Engineer: Which surface of the target, bacterial isopentenyl-diphosphate Delta-isomerase, does our nanobody cover? Here are the sequences, each numbered sequentially rather than by an antibody scheme.

Target: MDEMLILVDADDNAIGSQSKTRVHQQGLLHRAFSIFIFDSQGRLLLQQRAFSKYHSAGLWTNSCCGHPRWGESTLAAAQRRLQEEMGFSAELQQVSSFTYQAAVPGDLIEHEFDHIYVGLFDGKPQGAPEEAHSWSWTDIQQLTDETTRNPEKFTVWFLTIMKDLGANEMERWARLAAS

Starting nanobody: QVQLQESGGGLVQAGGSLRLSCAASGNISKNYDMGWYRQAPGKERELVASIYSSGSTNYADSVKGRFTISRDNAKNTVYLQMNSLKPEDTAVYYCAAFRRLSSPLETDGDGSYLYWGQGTQVTVSS

Predicted structure:
Amino acid sequence: MDEMLILVDADDNAIGSQSKTRVHQQGLLHRAFSIFIFDSQGRLLLQQRAFSKYHSAGLWTNSCCGHPRWGESTLAAAQRRLQEEMGFSAELQQVSSFTYQAAVPGDLIEHEFDHIYVGLFDGKPQGAPEEAHSWSWTDIQQLTDETTRNPEKFTVWFLTIMKDLGANEMERWARLAAS
Amino acid sequence: QVQLQESGGGLVQAGGSLRLSCAASGNISKNYDMGWYRQAPGKERELVASIYSSGSTNYADSVKGRFTISRDNAKNTVYLQMNSLKPEDTAVYYCAAFRRLSSPLETDGDGSYLYWGQGTQVTVSS
């Protein structure tokens, strides 16, 4: 069964819905979210994307990503997916948004209005095998160095965010999550 | 490093069965998730079935109920049992191994996390 995504205009106004397959075949702009979870030490929770992922399998990325369902607020979708994929809940707050467009394997196009949430968690994730392959609490400065040195290990959207943000702003997000 | 070698492909009539094998050169029982992909002429490579180190399995909708993935840790081998084959199952089938990493900072060999076999042809005649 193909998932239905929320189509949006450049200002994130819902303008319709379309199947995930057609959205990616046509590069239609749709609503999405990305979650960045930090621990009290200021480390970022990363996941290695599962083997079965539609694209970018095995690459490292932020804590959780997904799409709201039709009629679901983006915050509710983020909270639902965090629990489903990583096995925990956290209070989430939106810190930013950006539009992302990139070609991905299979003649597909990702074109997302991406809502960025941050949150705090100090436990051990219980990642689902079919959604996440593995996870790591990673030091922000070491991560910044690694994305520069070996960018091919990471998803394109994560690299885009890291490039725009830099280590100082990511550390500010970590402090915000803890407040 | 992991090297993968597929076998068991061939020509079969619709409704028939084949069993593909993927022998691995390294121990795949603990830190590797395994899978079978296929690529038909003019199509993109697609995931057919996966088996995680935990033992959990996942299947593409097009093969559910007909294909079964399994692994034999003693023989370091992964199998794909393909029953009720259809002409649309015709493709080159690739074994894949996905190394679970503990951290993006991990350095290991050439840094690879995804390994492919050479592929084995499956042809289903009508």

Analyst: It covers a patch of loops, strands and helix. The target's Phe51 sits among the binder's framework and CDR side chains, while CDR3 reaches across the target's Trp60 toward a helix bearing Gln142 and Glu146. All structures and binding effects here are computed predictions, with no experimental measurements behind them.

Engineer: The first step makes Phe98→Tyr and Arg99→Ser in the binder's CDR3. What happens?

Analyst: It ranks far worse, so the starting design remains the reference. Phe98 rests against the target's Phe51, Ala57 and Gly58, while Arg99 only grazes Gln48 and His133. The variant has no reliable pose. An added hydroxyl may be hard to bury there, but either substitution could be responsible.

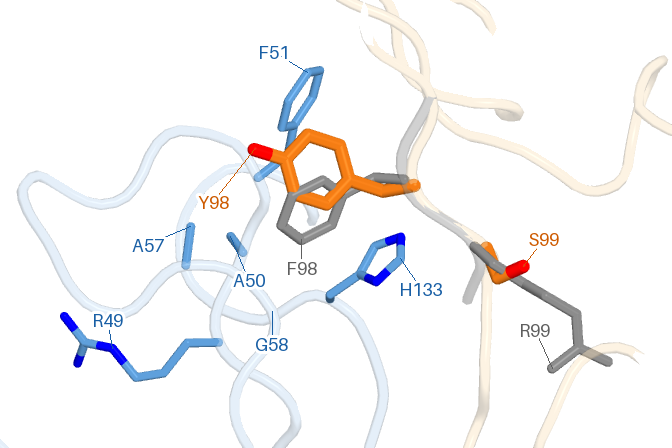
Phe98→Tyr and Arg99→Ser near target Phe51, Ala57, Gly58 and His133, with old side chains gray, new ones orange and target residues blue. Throughout, dashed lines are the polar contacts of just the one model drawn; a bond that most other predictions lack is treated as absent in the text.

Engineer: What about Phe98→Leu with Pro104→Ser?

Analyst: That comes out far behind in the prediction, with no dependable pose. The binder's Pro104 lies against the target's Leu46, Trp60 and Phe154, and its backbone hydrogen-bonds to Lys153. Serine is polar and more flexible, plausibly a poor match for that hydrophobic patch, though position 98 changes too.

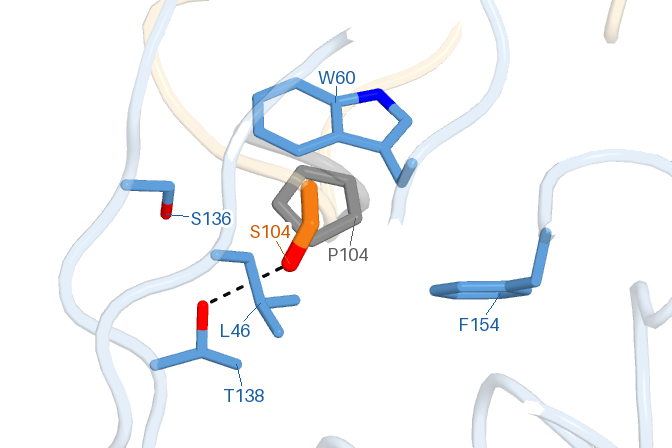
Pro104→Ser beside target Leu46, Trp60 and Phe154.

Engineer: And Phe98→Leu with Leu105→Phe?

Analyst: This pair ranks better and becomes the reference. Leu98 keeps the target's Phe51 and Gly58, trading Ala57 for Ala50 and His133. Phe105 retains Thr138, Gln142 and Glu146 and adds Leu143, so the ring seems to cover more of the helix. The binder's Arg100 gains a hydrogen bond to His133 and its Leu114 meets Phe51, although Pro104 leaves Leu46. Neither substitution earns sole credit, but Leu98 is evidently tolerated, which casts suspicion on the earlier Ser104.

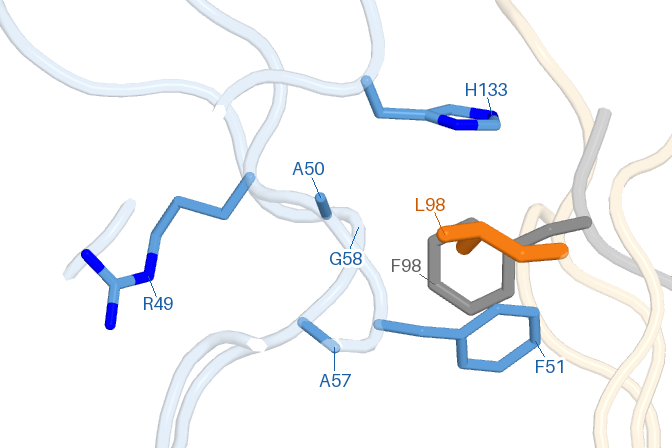
Phe98→Leu among target Ala50, Phe51, Gly58 and His133.

Engineer: How do Pro104→Leu and Phe105→Tyr fare on that background?

Analyst: They are inferior by the score, and neither is kept. Leu104 still reaches the target's Trp60, Phe154 and Lys153, and gains a backbone hydrogen bond to Ser136, but loses Thr138. Tyr105 keeps Thr138 and hydrogen-bonds to Gln142, giving up Leu143 and Glu146. The new polar bonds apparently fail to repay the lost packing.

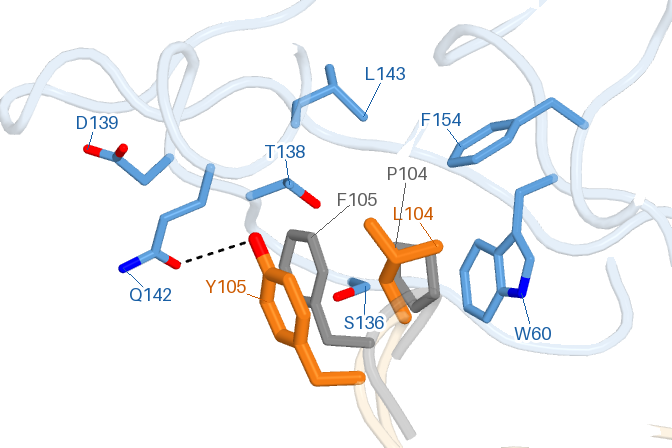
Pro104→Leu and Phe105→Tyr near target Trp60, Thr138, Gln142 and Leu143.

Engineer: Suppose Pro104→Leu comes with Ser102→Asn instead.

Analyst: The variant ranks far lower and has no trustworthy pose. In the reference, Ser102 just brushes the target's Trp60, Trp135 and Ser136. Since Leu104 allows a pose in the previous step, the larger asparagine is suspect, perhaps adding to the cost of losing proline.

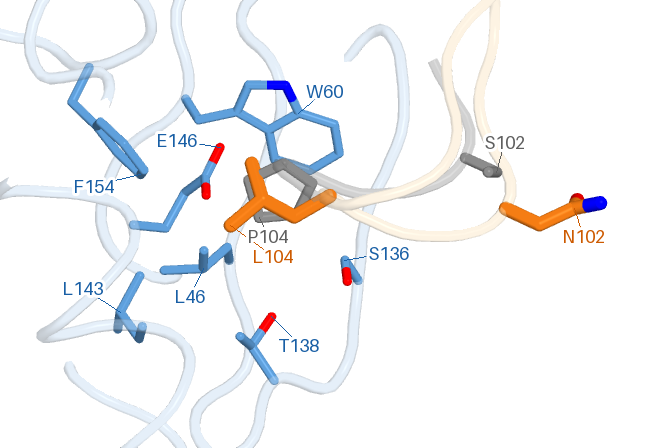
Pro104→Leu and Ser102→Asn near target Trp60, Ser136 and Phe154.

Engineer: What do Asp33→Thr in CDR1 and Tyr113→Gly in CDR3 do?

Analyst: Together they are expected to enhance affinity, and both enter the reference. Thr33 stays against the target's Phe51 but lacks aspartate's packing and hydrogen bond with His133. Tyr113 lies on the target's Gly58 and Leu59, whereas glycine hardly reaches them. The binder's Tyr37 gains a hydrogen bond to the Phe51 backbone and Leu114 meets Ala57, while Leu98 loses Ala50 and Arg100 loses its bond to His133. The contacts don't clearly explain the gain. Removing a charge beside Phe51 may help, as may letting CDR3 settle differently.

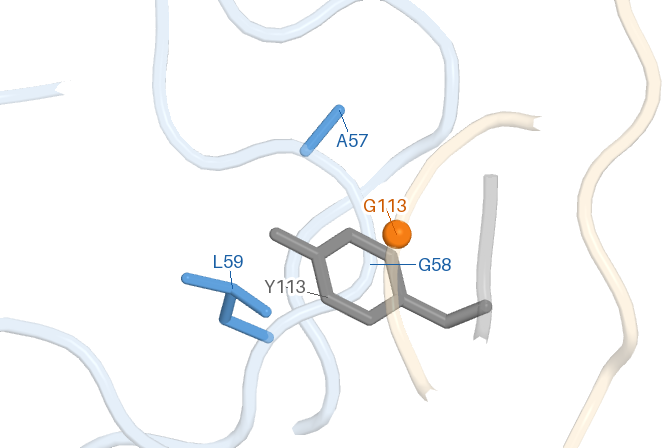
Tyr113→Gly beside target Ala57, Gly58 and Leu59.

Engineer: How about Gly35→Asp in CDR1 with Leu98→Trp?

Analyst: That is far inferior by the score, and no pose is credible. Gly35 sits at the edge of contact with the target's Phe51, and Leu98 fits against Phe51, Gly58 and His133. A carboxylate and a bulky indole could each disrupt the space around that ring.

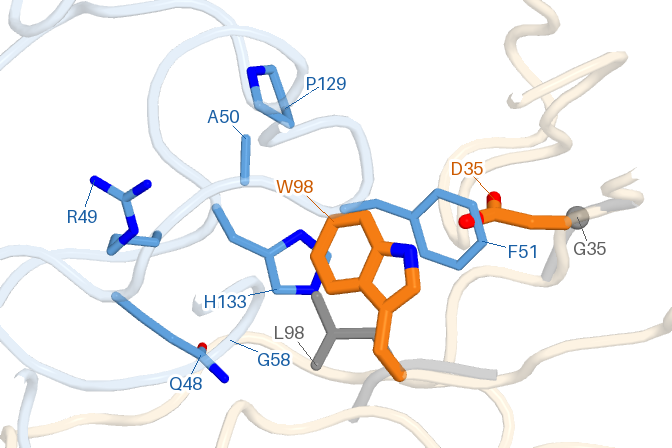
Leu98→Trp and Gly35→Asp around target Phe51, Gly58 and His133.

Engineer: And Ala96→Asp with Leu101→Asp?

Analyst: They come out far behind in the prediction, without a reliable pose. The binder's Ala96 touches the target's Phe51. Leu101 rests on Gln48 and Trp60, with backbone hydrogen bonds to Gln48 and Ser134. Both substitutions put charge against aromatic surfaces, where shedding water is probably costly.

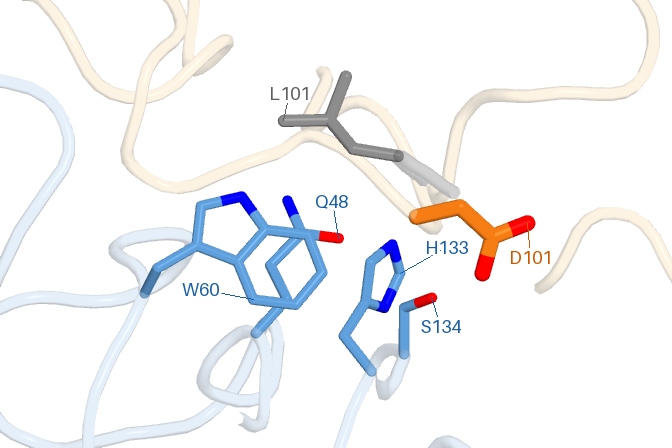
Leu101→Asp near target Gln48, Trp60 and Ser134.

Engineer: What of the conservative pair Leu98→Ile and Phe105→Leu?

Analyst: It ranks worse, so the reference stands. Ile98 keeps leucine's partners and adds the target's Ala57, while Leu105 loses Leu143. The binder's Arg100 regains its bond to His133, and Pro104 trades Thr138 for Leu46. Alongside the earlier Leu105→Phe step, this suggests that reaching Leu143 matters, although position 98 changes both times.

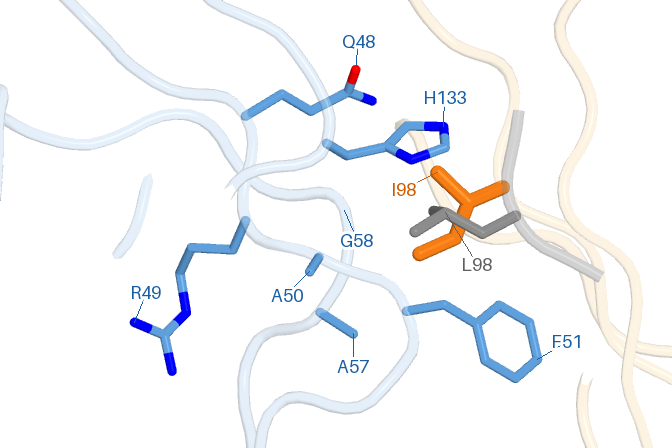
Leu98→Ile among target Phe51, Ala57, Gly58 and His133.

Engineer: What happens with Thr33→Gln and Gly35→Arg?

Analyst: The design ranks far lower, and its placement is uncertain. Thr33 lies against the target's Phe51, with Gly35 close by. Longer polar side chains may crowd the ring, and Gly35's light contact need not mean there is spare room.

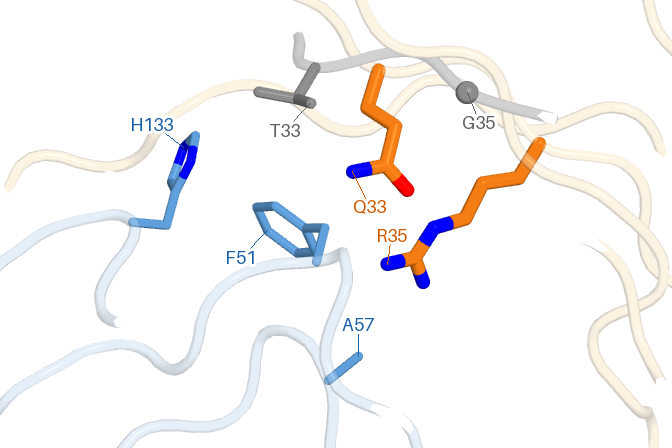
Thr33→Gln and Gly35→Arg near target Phe51, Ala57 and His133.

Engineer: And Arg100→Thr with Glu106→Gln?

Analyst: This variant is superior by the score and takes over as the reference. Arg100 lies against the target's His133 and, in the outgoing reference, hydrogen-bonds to its backbone. Thr100 also packs and hydrogen-bonds with His133, using a shorter side chain that may be cheaper to hold still. Gln106 loses glutamate's backbone bond to Lys153 and scarcely touches it, so the contacts alone don't account for the improvement.

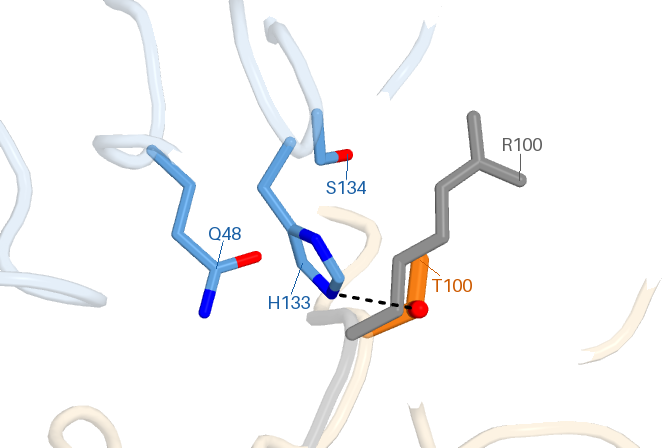
Arg100→Thr beside target Gln48, His133 and Ser134.

Engineer: How does Arg99→Asn do with Pro104→Ser?

Analyst: It ranks far worse, with no convincing pose. Arg99 bonds through its backbone to the target's Gln48, which asparagine could in principle also do. Pro104 covers Trp60, Thr138 and Phe154. Serine there again accompanies a lost pose, strengthening the suspicion without isolating it.

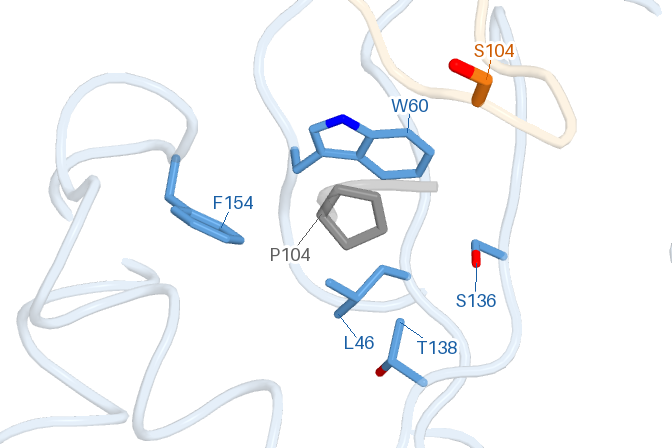
Pro104→Ser near target Trp60, Thr138 and Phe154.

Engineer: What about Leu98→Phe and Thr100→Ile?

Analyst: They are expected to reduce affinity greatly, and the pose becomes unreliable. Isoleucine lacks the hydroxyl that threonine can offer the target's His133. Phenylalanine replaces leucine against Phe51, Gly58 and His133, but it is accommodated in the starting design, so its size alone is an incomplete explanation.

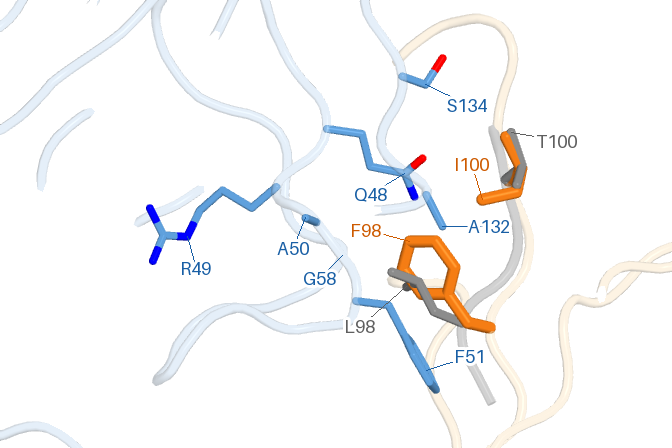
Leu98→Phe and Thr100→Ile near target Phe51, Gly58 and Ser134.

Engineer: And Gly35→Pro with Ala97→Leu?

Analyst: That pair is far inferior by the score and yields no dependable pose. Both original residues only skim the target's Phe51. Proline could distort the binder's strand, and leucine could overfill its surroundings, so the problem may lie in the nanobody's own fold.

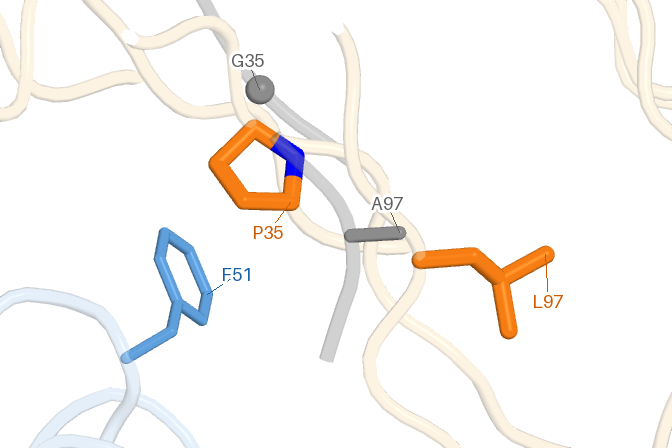
Gly35→Pro and Ala97→Leu near target Phe51.

Engineer: What do Arg99→Glu and Ser103→Thr give?

Analyst: They rank lower and are not retained. Glu99 preserves the backbone bond to the target's Gln48, and Thr103, like serine, only grazes Trp60 and Ser136. The losses lie further along CDR3: Ser112 leaves the target's Leu59, Gly113 loses its backbone bond with Gly58, and Leu114 leaves Ala57. The charge reversal or the added branching may shift the loop.

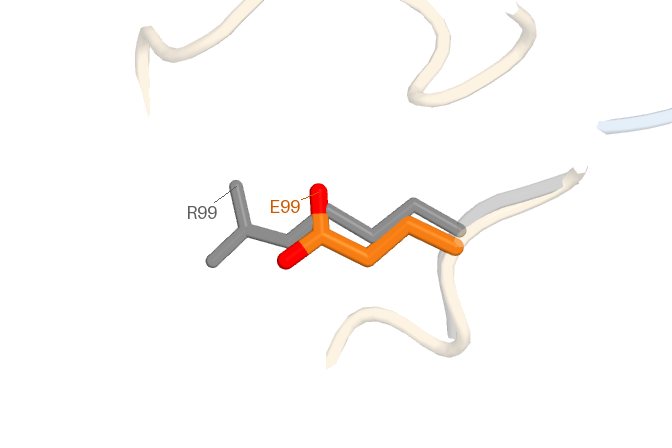
Arg99→Glu, with no target residue near enough to be drawn.

Engineer: And Ser50→Trp in CDR2 with Ser103→Tyr?

Analyst: The variant comes out far behind in the prediction, with no credible pose. The binder's Ser50 already touches the target's Phe51, so tryptophan may take space that ring needs. Tyrosine could likewise crowd the target's Trp60 and Ser136.

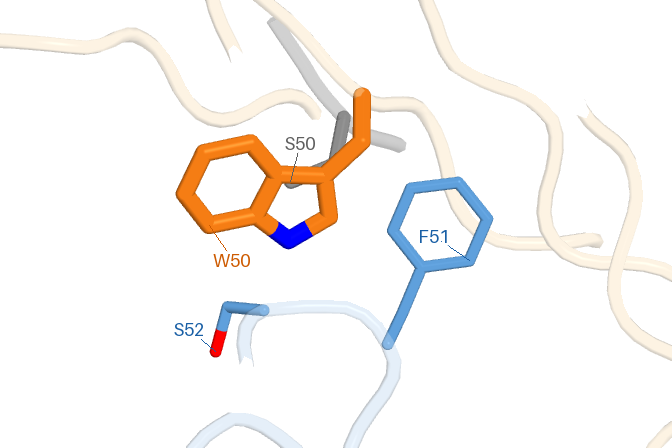
Ser50→Trp beside target Phe51 and Ser52.

Engineer: Which design is best overall?

Analyst: The reference carrying Asp33→Thr, Phe98→Leu, Arg100→Thr, Leu105→Phe, Glu106→Gln and Tyr113→Gly. It ranks far higher than the start, and its interface is confidently predicted.

Final nanobody: QVQLQESGGGLVQAGGSLRLSCAASGNISKNYTMGWYRQAPGKERELVASIYSSGSTNYADSVKGRFTISRDNAKNTVYLQMNSLKPEDTAVYYCAALRTLSSPFQTDGDGSGLYWGQGTQVTVSS

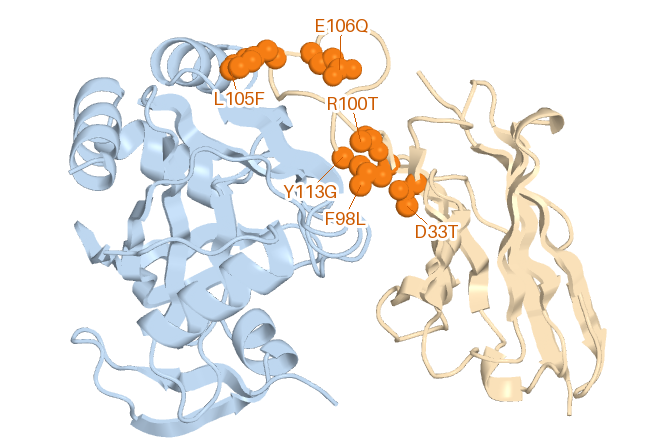
The final complex, with the target pale blue, the binder pale orange and side chains that differ from the start as orange spheres.

Engineer: So what does this target want from a binder?

Analyst: The predictions favor a snug, uncharged pocket for the target's Phe51. The binder builds it from small residues at Thr33, Ser50 and Ala96, hydrophobic Leu47, Leu98 and Leu114, and Tyr37, which also hydrogen-bonds to the target backbone.

Along CDR3, they favor a short hydrogen-bonding Thr100 at the target's His133, nonpolar Leu101 and Pro104 against Trp60, and an aromatic Phe105 reaching Leu143. Backbone hydrogen bonds from binder positions 99, 101, 102, 104 and 113 also hold the loop, so its shape appears to matter alongside its side chains.

They disfavor added charge or bulk around Phe51, replacing the binder's Gly35 or Pro104, and trading hydrophobic packing for polar groups. Because the substitutions come in pairs, each single-position preference remains an inference.